Student: The target is a nucleotidyltransferase family protein from Lactobacillales.

Target sequence: MSALCHTLGSITQSVWNALFHQTPGYGISDVDIVYYDPDLSVAKEAATQEKIAQQLAGNQYTIDVKNEARVHLWYAQRFGKTITPYQSTEDAISTWPTTATALGVYIDENARLQAFAPYGLNDLFMGIVRPNKKLITAAVYQAKAHKWQQKWPDLTVVDW

Starting minibinder: MSRRKGVSFLLPLLAALSEGNFDDDEDLAAIYRKYRRAIDDDDDDDDDEEEMAKIDREALKYVLRRMKKSSGYGVDEEVFDRMMRKLQ

This is the structural model for those sequences.
């Protein structure tokens, strides 16, 4: 596997904690890591998740690791909509629910931390939740935004 | 096994993503060494929670600087500077 692992919730929620004066780790329960591998094997995905979960043993967070090349195989059953296969992690990240949370960080071949933020970082740093309408529905967006605003009441939620 | 206190999540996550190799990034390596010392200390001093929060803030500042550098045209300088001031 040569794909990079990206984290969604822990980075953005860490920024929100700082913006709104919460302790580190507040409101974070899941860590989402993604990669892209054209080998669609479920066993390889499970082995990758097990490796990362072992590296993070002793942490209280649920670790979820997904091969983005496999998402089209289960998306319709979960969300009622057929999608075409993603071609990269960047392709997948570009469809994520909001402009602020459409973000991945990874370590490049020079051991440097890099980010992919197709919609920029301004919304994240300003505490703005704005829908990315490429894939998500209004109902799912509104439910996500509502749950986040309960944890961070001063988030600015843009209407669908 | 609850010998470790509540810890910053950013540094263990970054270590997992890098496979533990920070040799080419002295800033990250220095922060990670502070983190490792903090979690290996069995002292139940209340200052340990404040030190871990300080280390986590340093890690977040590092991540945000890298994100800005790699995002290209995706952040206003004033917005970034205001965010960084909130982490001081």
């Amino acid at each position: 596997m040569s794909a990079l692992c990206h984290t969604l919730g822990s980075i953005t929620q860490s920024v929100w904690n700082a913006l709104f004066h919460q302790t580190p780790g507040y409101g974070i329960s899941d860590v989402d890591i993604v990669y892209y591998d054209p080998d669609l094997s479920v066993a390889k995905e499970a082995a990758t998740q097990e490796k990362i979960a072992q590296q993070l043993a002793g942490n209280q967070y649920t670790i979820d690791v997904k091969n983005e090349a496999r998402v089209h195989l289960w998306y319709a059953q979960r969300f009622g909509k057929t999608i075409t296969p993603y071609q990269s992690t960047e392709d997948a990240i570009s469809t994520w629910p909001t402009t602020a949370t459409a973000l991945g960080v990874y370590i490049d071949e020079n051991a440097r931390l890099q980010a992919f933020a197709p919609y920029g970082l301004n919304d994240l740093f300003m505490g703005i939740v704005r829908p990315n309408k490429k894939l998500i529905t209004a109902a799912v967006y509104q439910a996500k935004a509502h749950k986040w605003q309960q944890k961070w009441p001063d988030l600015t939620v843009v209407d669908w | 096994m609850s010998r470790r206190k509540g810890v910053s999540f950013l540094l263990p996550l970054l270590a997992a993503l890098s496979e533990g190799n920070f040799d080419d990034d002295e800033d990250l390596a220095a922060i990670y060494r502070k983190y490792r010392r903090a979690i290996d200390d069995d002292d139940d001093d209340d200052d340990d929670e404040e030190e871990m929060a300080k280390i986590d803030r340093e890690a977040l500042k590092y991540v945000l600087r890298r994100m800005k550098k790699s995002s290209g045209y995706g952040v206003d300088e004033e917005v970034f500077d205001r965010m960084m001031r909130k982490l001081q």

Tutor: All structures and effects on binding here are computed estimates, with no experiment behind them.

Student: The opening round edits the binder with Ser18Met, Gly20Val and Met83Phe. Ser18 touches target Ile107, Gly20 has no steady partner, and Met83 rests on target Val15, Leu19 and Phe125. What happens?

Tutor: The modelled interface deteriorates, so the starting design remains the template. Met18 and Phe83 keep the same partners and Val20 reaches target Ala111, but binder Val79 leaves target Phe125. The rigid ring at 83 may crowd that patch.

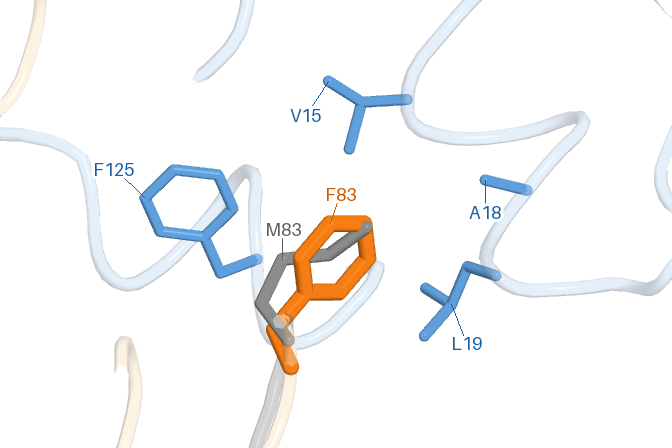
Met83Phe beside target Val15, Leu19 and Phe125, with the old side chain gray, the new one orange and target residues blue. Throughout, dashed lines are the polar contacts of just the one model drawn; the text goes by what most predictions agree on, which may be fewer bonds.

Student: What about Val7Ile, Ala53Met and Met67Lys? Val7 makes no steady contact, Ala53 touches target Pro24, and Met67 sits among target Ile11, Leu103, Val105, Ala115 and Leu121.

Tutor: These are predicted to impair binding severely, and no reliable placement emerges. Burying lysine's charge in that hydrophobic pocket is the likeliest cause.

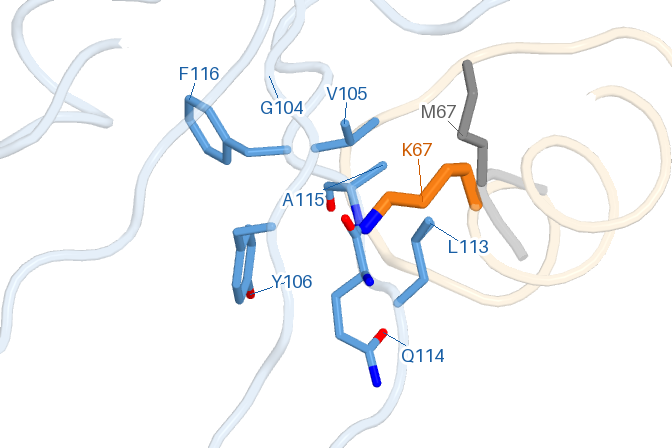
Met67Lys, overlaid on the template's pose, near target Val105, Leu113 and Ala115.

Student: Next come Phe9Val, Ala59Phe and Met83Phe. Phe9 lies against target Ser10, Val31 and Tyr61, Ala59 has no regular partner, and Met83 covers its hydrophobic patch.

Tutor: The modelled interface worsens. Val9 touches target Asn59 and Tyr61, Phe59 finds nothing, and Phe83 keeps methionine's partners. Despite new hydrogen bonds near the binder's N-terminus, its first helix loses target Leu56, Ile107 and Leu113, perhaps because it sits differently.

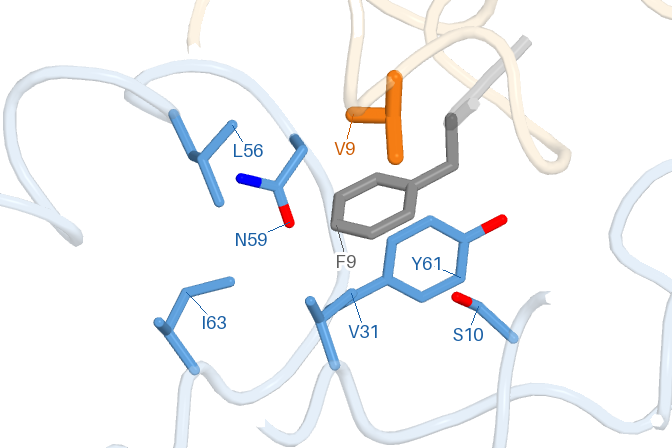
Phe9Val near target Ser10, Val31, Asn59 and Tyr61.

Student: And Phe9Pro, Leu10Ala and Asp24Phe? Phe9 has those same partners, Leu10 grazes target Ile11 and Ser14, and Asp24 brushes target Asn110, Ala111 and Arg112.

Tutor: Predicted binding is impaired. Pro9 adds target Ile28 and Phe24 settles on target Ala111, but Ala10 reaches nothing and binder Ser18 leaves target Ile107. Smaller side chains may fill the site less well.

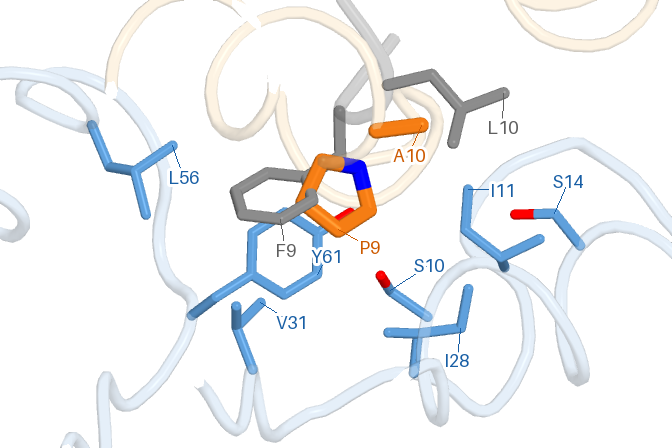
Phe9Pro and Leu10Ala near target Ser10, Ile11, Ile28 and Tyr61.

Student: Take Phe9Leu, Leu14Phe, Ser18His and Asp56Ser. On the target, Phe9 contacts Ser10, Val31 and Tyr61, Leu14 meets Leu113, Ser18 meets Ile107, and Asp56 meets Pro24.

Tutor: The modelled interface is about as good as before, and the template stays. On the target, Leu9 gives up Ser10, Phe14 adds Val105, His18 adds Ala111, and Ser56 keeps Pro24. These swaps seem tolerated, though gains and losses could be cancelling.

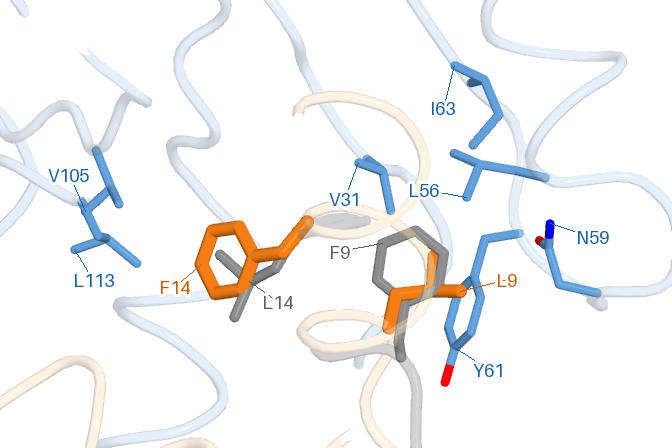
Phe9Leu and Leu14Phe near target Val31, Tyr61, Val105 and Leu113.

Student: How do Ala16Met, Gly74Leu, Val75Ile and Phe80Met fare? Ala16 touches target Gln55 and Leu56, and Gly74 forms a backbone hydrogen bond with target Leu121. Val75 and Phe80 rest on target Phe125, with Val75 also on Leu121.

Tutor: The modelled interface deteriorates sharply. Ile75 and Met80 keep their partners and Met16 adds target Ile52, but Leu74 loses the backbone bond, and binder Glu19 loses its salt bridge to target Lys51. The loop may favor a backbone shape that glycine adopts most easily.

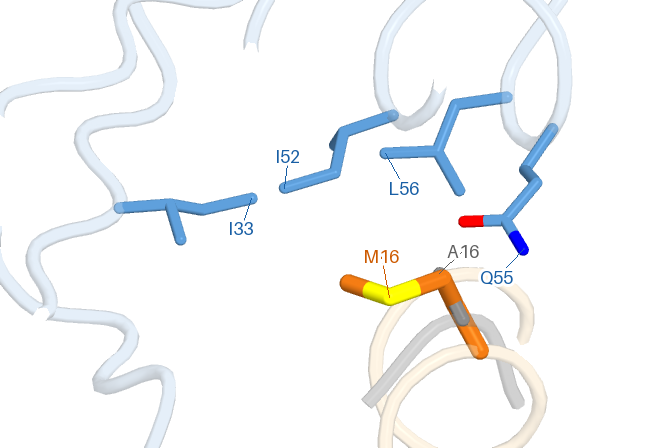
Ala16Met beside target Ile52, Gln55 and Leu56.

Student: Now Ala53Val, Met67Tyr, Gly74Thr and Met83Gly. Ala53 touches target Pro24, both methionines fill hydrophobic sites, and Gly74 bonds to target Leu121.

Tutor: Binding is predicted to be greatly impaired. Val53 keeps its contact, but Tyr67 misses target Ile11, Leu103 and Val105. Thr74 loses the backbone bond, and Gly83 only skims target Phe125. Several anchors loosen together, so any could be responsible.

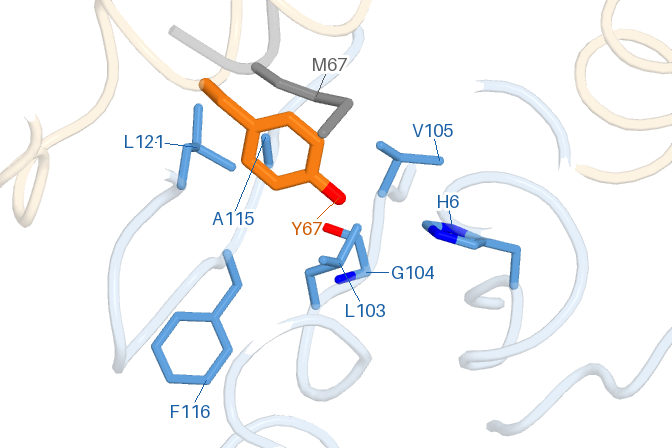
Met67Tyr near target Leu103, Val105, Ala115 and Leu121.

Student: What of Leu13Lys, Asp25His, Asp76Glu and Leu87Tyr? On the target, Leu13 touches Val31, Asp25 brushes Ala111 and Arg112, Asp76's backbone bonds to Asn122, and Leu87 touches Ala18.

Tutor: They are predicted to impair binding drastically, leaving the binder's position uncertain. A charge facing the target's nonpolar Val31 is a plausible culprit.

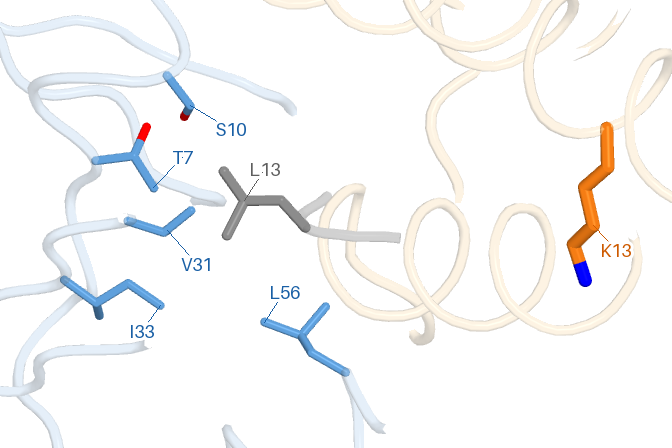
Leu13Lys, overlaid on the template's pose, near target Val31, Ile33 and Leu56.

Student: The next edits are Val7Pro, Ser8Pro and Leu11Met. None of the old residues contacts the target steadily.

Tutor: The modelled interface improves, and this becomes the template. Pro7's backbone bonds to target Asn59. Pro8 nestles against target Gly25, Ile28, Gln60 and Tyr61, with a backbone bond to Tyr61. Met11 finds no partner, and binder Phe9 leaves target Val31. The prolines may stiffen the loop into a fitting shape, though neither appears alone.

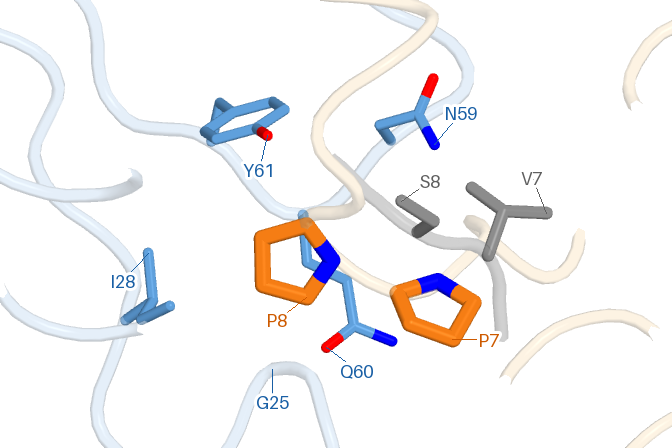
Val7Pro and Ser8Pro beside target Gly25, Ile28, Asn59, Gln60 and Tyr61.

Student: On that template, how about Ala15Ile, Ala16Leu and Met83Phe? Ala15 has no steady partner, Ala16 touches target Gln55 and Leu56, and Met83 lies on target Val15, Leu19 and Phe125.

Tutor: This set is predicted to impair binding. Ile15 finds nothing, Leu16 adds target Ile52, and Phe83 keeps the old partners. Two losses recur: binder Glu19's salt bridge, as with Met16, and binder Val79's contact with target Phe125. Extra bulk at 16 and 83 may displace neighbors.

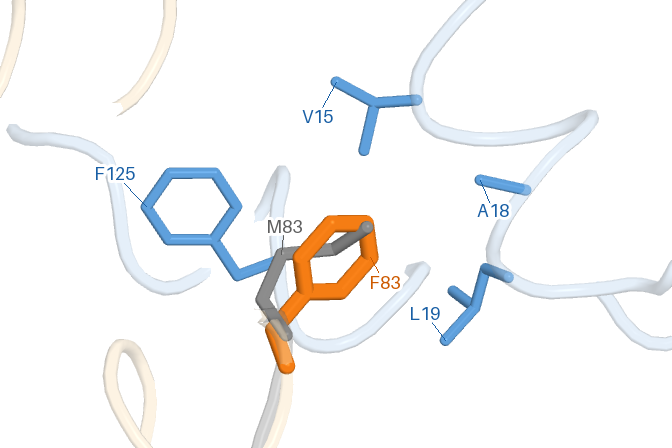
Met83Phe beside target Val15, Ala18, Leu19 and Phe125.

Student: Consider Gly6Ser, Pro8Met, Phe9Tyr and Met67Phe. Gly6 makes backbone bonds with target Gly58 and Gln60, Pro8 and Phe9 make them with target Tyr61, Phe9 also touches target Pro24, and Met67 fills its pocket.

Tutor: The modelled interface deteriorates. Those backbone bonds vanish, although Met8 still touches target Ile28 and Tyr61. Phe67 gains target Phe116 and Ala117 but misses Ile11, and binder Ser70 loses its bond to target Ala115. A ring may fit the pocket less well than flexible methionine.

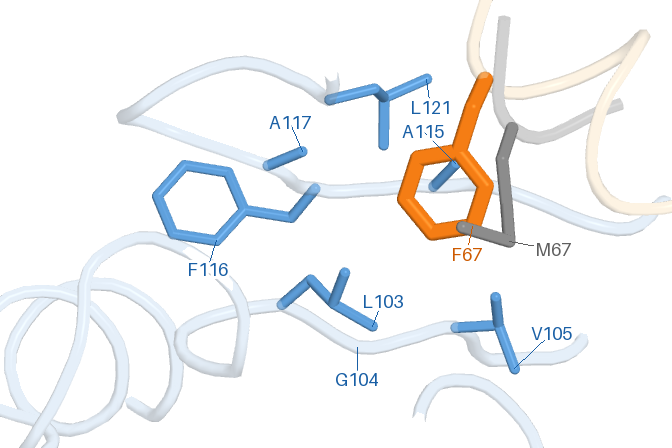
Met67Phe among target Leu103, Val105, Ala115, Phe116 and Leu121.

Student: And Asp23Glu, Leu60Gln, Leu64Met and Gly74Arg? On the target, Asp23 grazes Ala111, Leu60 touches Ser14, Leu64 rests on Val15 and Phe125, and Gly74 bonds to Leu121.

Tutor: Predicted binding is impaired here too. Glu23 and Met64 keep their partners, and Gln60 hydrogen-bonds to target Ser14. Arg74 retains the backbone bond and adds bonds to target Ala117 and Pro118. The contacts don't explain the decline, though new hydrogen bonds may not repay the cost of shedding water.

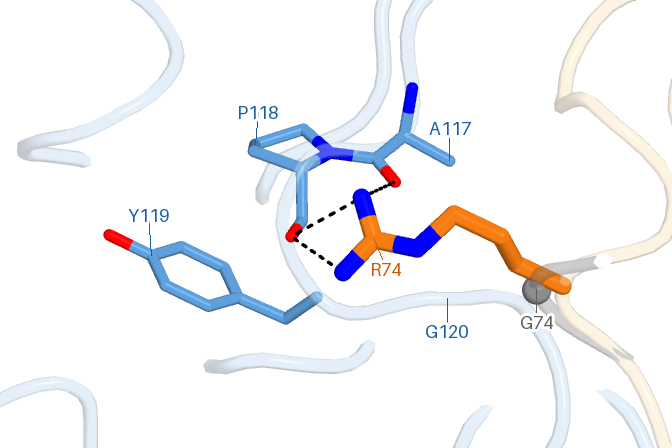
Gly74Arg near target Ala117, Pro118 and Gly120.

Student: Next are Pro8Leu, Leu17Gln, Glu19Lys and Val75Leu. Pro8 lies against target Ile28 and Tyr61, Leu17 touches target Ile33, Glu19 pairs with target Lys51, and Val75 rests on target Leu121 and Phe125.

Tutor: The modelled interface deteriorates badly. Leu8 and Lys19 have no steady partners, Gln17 moves to target Ile107, and Leu75 holds its place. Losing the proline's fit and reversing the charge near target Lys51 probably both hurt.

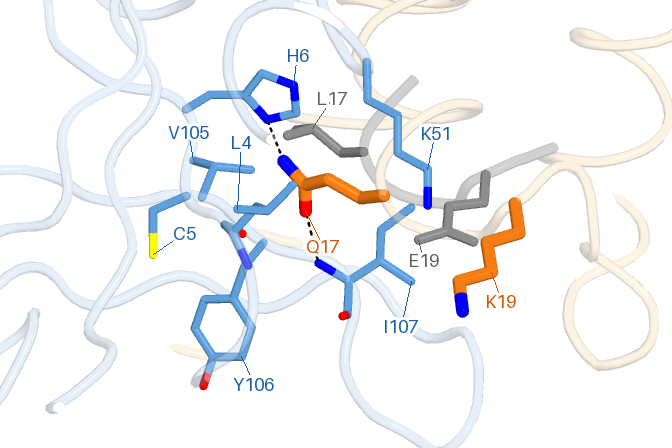
Leu17Gln and Glu19Lys near target Lys51, Tyr106 and Ile107.

Student: What follows from Phe9His, Pro12Lys, Met67Ser and Phe80Val? On the target, Phe9 touches Pro24 and bonds to Tyr61, Pro12 meets Asn59, Met67 occupies the pocket, and Phe80 meets Phe125.

Tutor: A large impairment of binding is predicted, with no dependable arrangement of the complex. Small, polar serine would leave the pocket mostly empty, though the other edits may contribute.

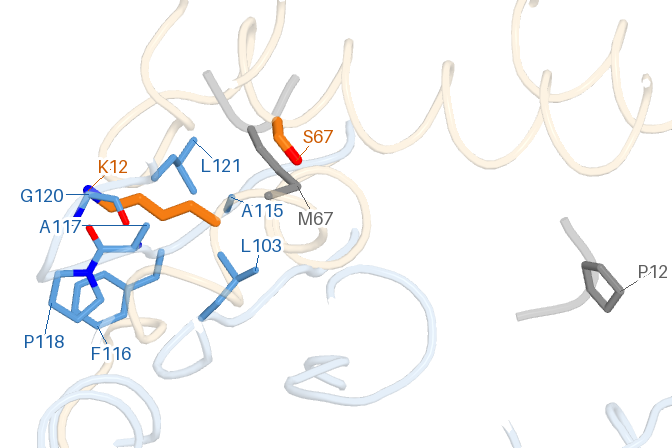
Met67Ser and Pro12Lys, overlaid on the template's pose, with target Leu103, Ala115 and Leu121.

Student: How about Leu13Asp, Leu17Lys and Glu19Trp? The leucines touch target Val31 and Ile33 respectively, and Glu19 pairs with target Lys51.

Tutor: The modelled interface becomes much worse, and the binder shifts. Asp13 has no partner, Lys17 bonds to target Asp154 and Thr156, and Trp19 lands on target Phe20. Charges at 13 and 17 probably drive the helix off its hydrophobic surface.

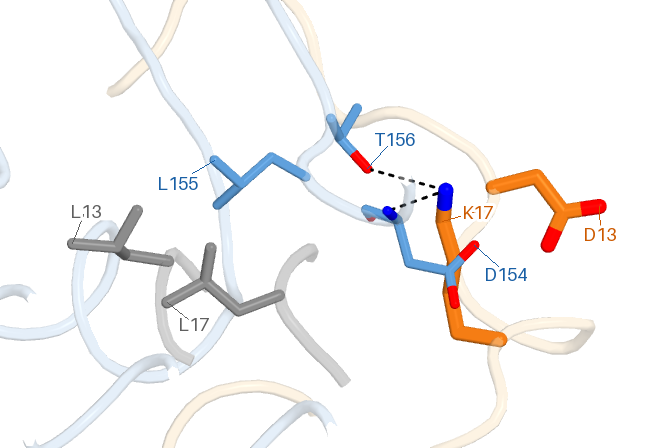
Leu17Lys and Leu13Asp, with the old binder overlaid on the new pose, and target Asp154, Leu155 and Thr156.

Student: Then Leu14Arg, Ala15Ile, Asp47Glu and Ser71Val. Leu14 touches target Leu113, Ser71 skims target Ala117 and Leu121, and the others have no steady partners.

Tutor: These are predicted to improve binding, giving a new template. The binder shifts, with Ile15 against target Leu56 and Val71 against target Leu121, while Arg14 and Glu47 make no steady contact. Binder Phe9 gains target Ile11 and Ser14, while binder Ala16 and Leu17 leave their old partners. Better hydrophobic packing is the likely gain, but Ile15 found no partner earlier, so it seems to depend on the shift.

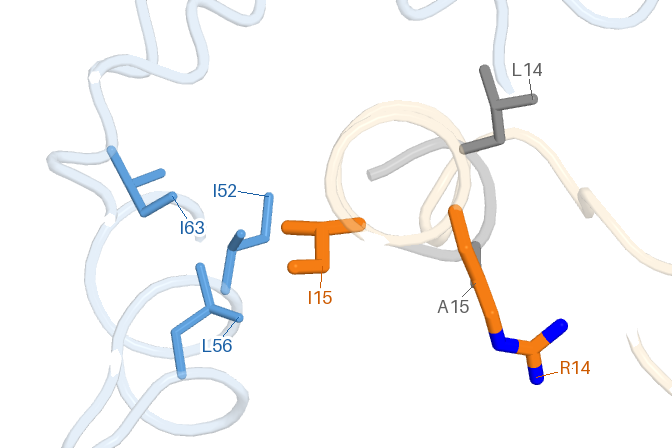
Ala15Ile and Leu14Arg, with the old binder overlaid on the new pose, near target Ile52, Leu56 and Ile63.

Student: What about Asn21Glu, Leu60Gln and Lys86Pro? On the target, Asn21 grazes Ile107, Leu60 touches Ser14, and Lys86 brushes Ala18, Leu19 and His21.

Tutor: The modelled interface deteriorates steeply and the binder moves again. Glu21 only skims target Ala111, Gln60 only skims target Ser14 and Ala18, and Pro86 touches nothing steadily. Proline may disrupt the last helix, and both rounds with Gln60 fare worse, suggesting a nonpolar preference there.

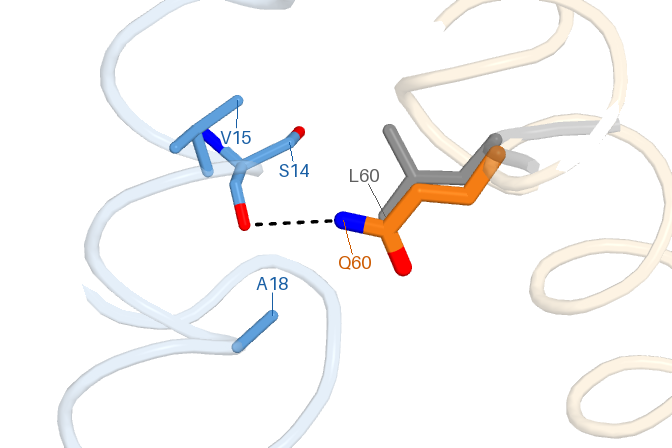
Leu60Gln beside target Ser14, Val15 and Ala18.

Student: Which design is best overall?

Tutor: The one carrying Val7Pro, Ser8Pro, Leu11Met, Leu14Arg, Ala15Ile, Asp47Glu and Ser71Val. Its interface is confidently modelled and is predicted to improve binding over the start.

Final sequence: MSRRKGPPFLMPLRIALSEGNFDDDEDLAAIYRKYRRAIDDDDDDDEDEEEMAKIDREALKYVLRRMKKSVGYGVDEEVFDRMMRKLQ

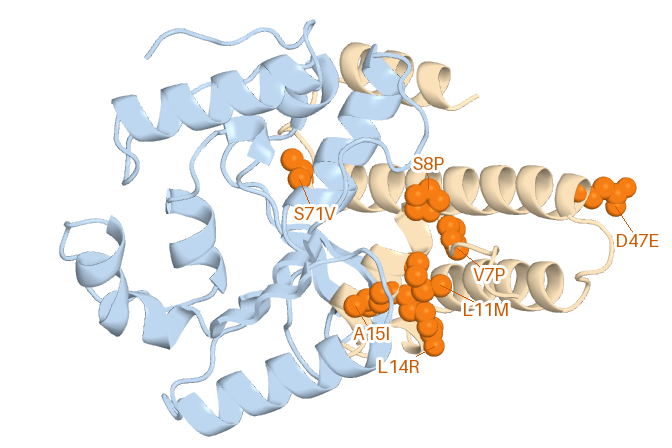
The final complex, with the target pale blue, the binder pale orange and side chains differing from the start as orange spheres.

Student: So what does this target want from a binder?

Tutor: The predictions favor a flexible hydrophobic anchor, binder Met67, in the pocket of target Ile11, Leu103, Val105, Ala115 and Leu121. Nearby, nonpolar binder Leu64, Val71, Val75, Val79, Phe80 and Met83 cover the patch around target Val15, Leu121 and Phe125. Binder Arg66, Ser70, Gly74 and Asp76 add hydrogen bonds along the target stretch from Leu113 to Asn122.

Toward the binder's N-terminus, they favor prolines at 7 and 8, hydrophobic side chains at 9, 13, 15 and 17, and a small one at 16. Acidic residues suit the edges, with binder Glu19 facing target Lys51, and binder Asp25 and Asp27 facing target Arg112.

They disfavor polar or aromatic residues at binder position 67, charges at 13 and 17, glutamine at 60, phenylalanine or glycine at 83, and replacing Glu19 or Gly74. Since edits always come in groups, each preference is an inference.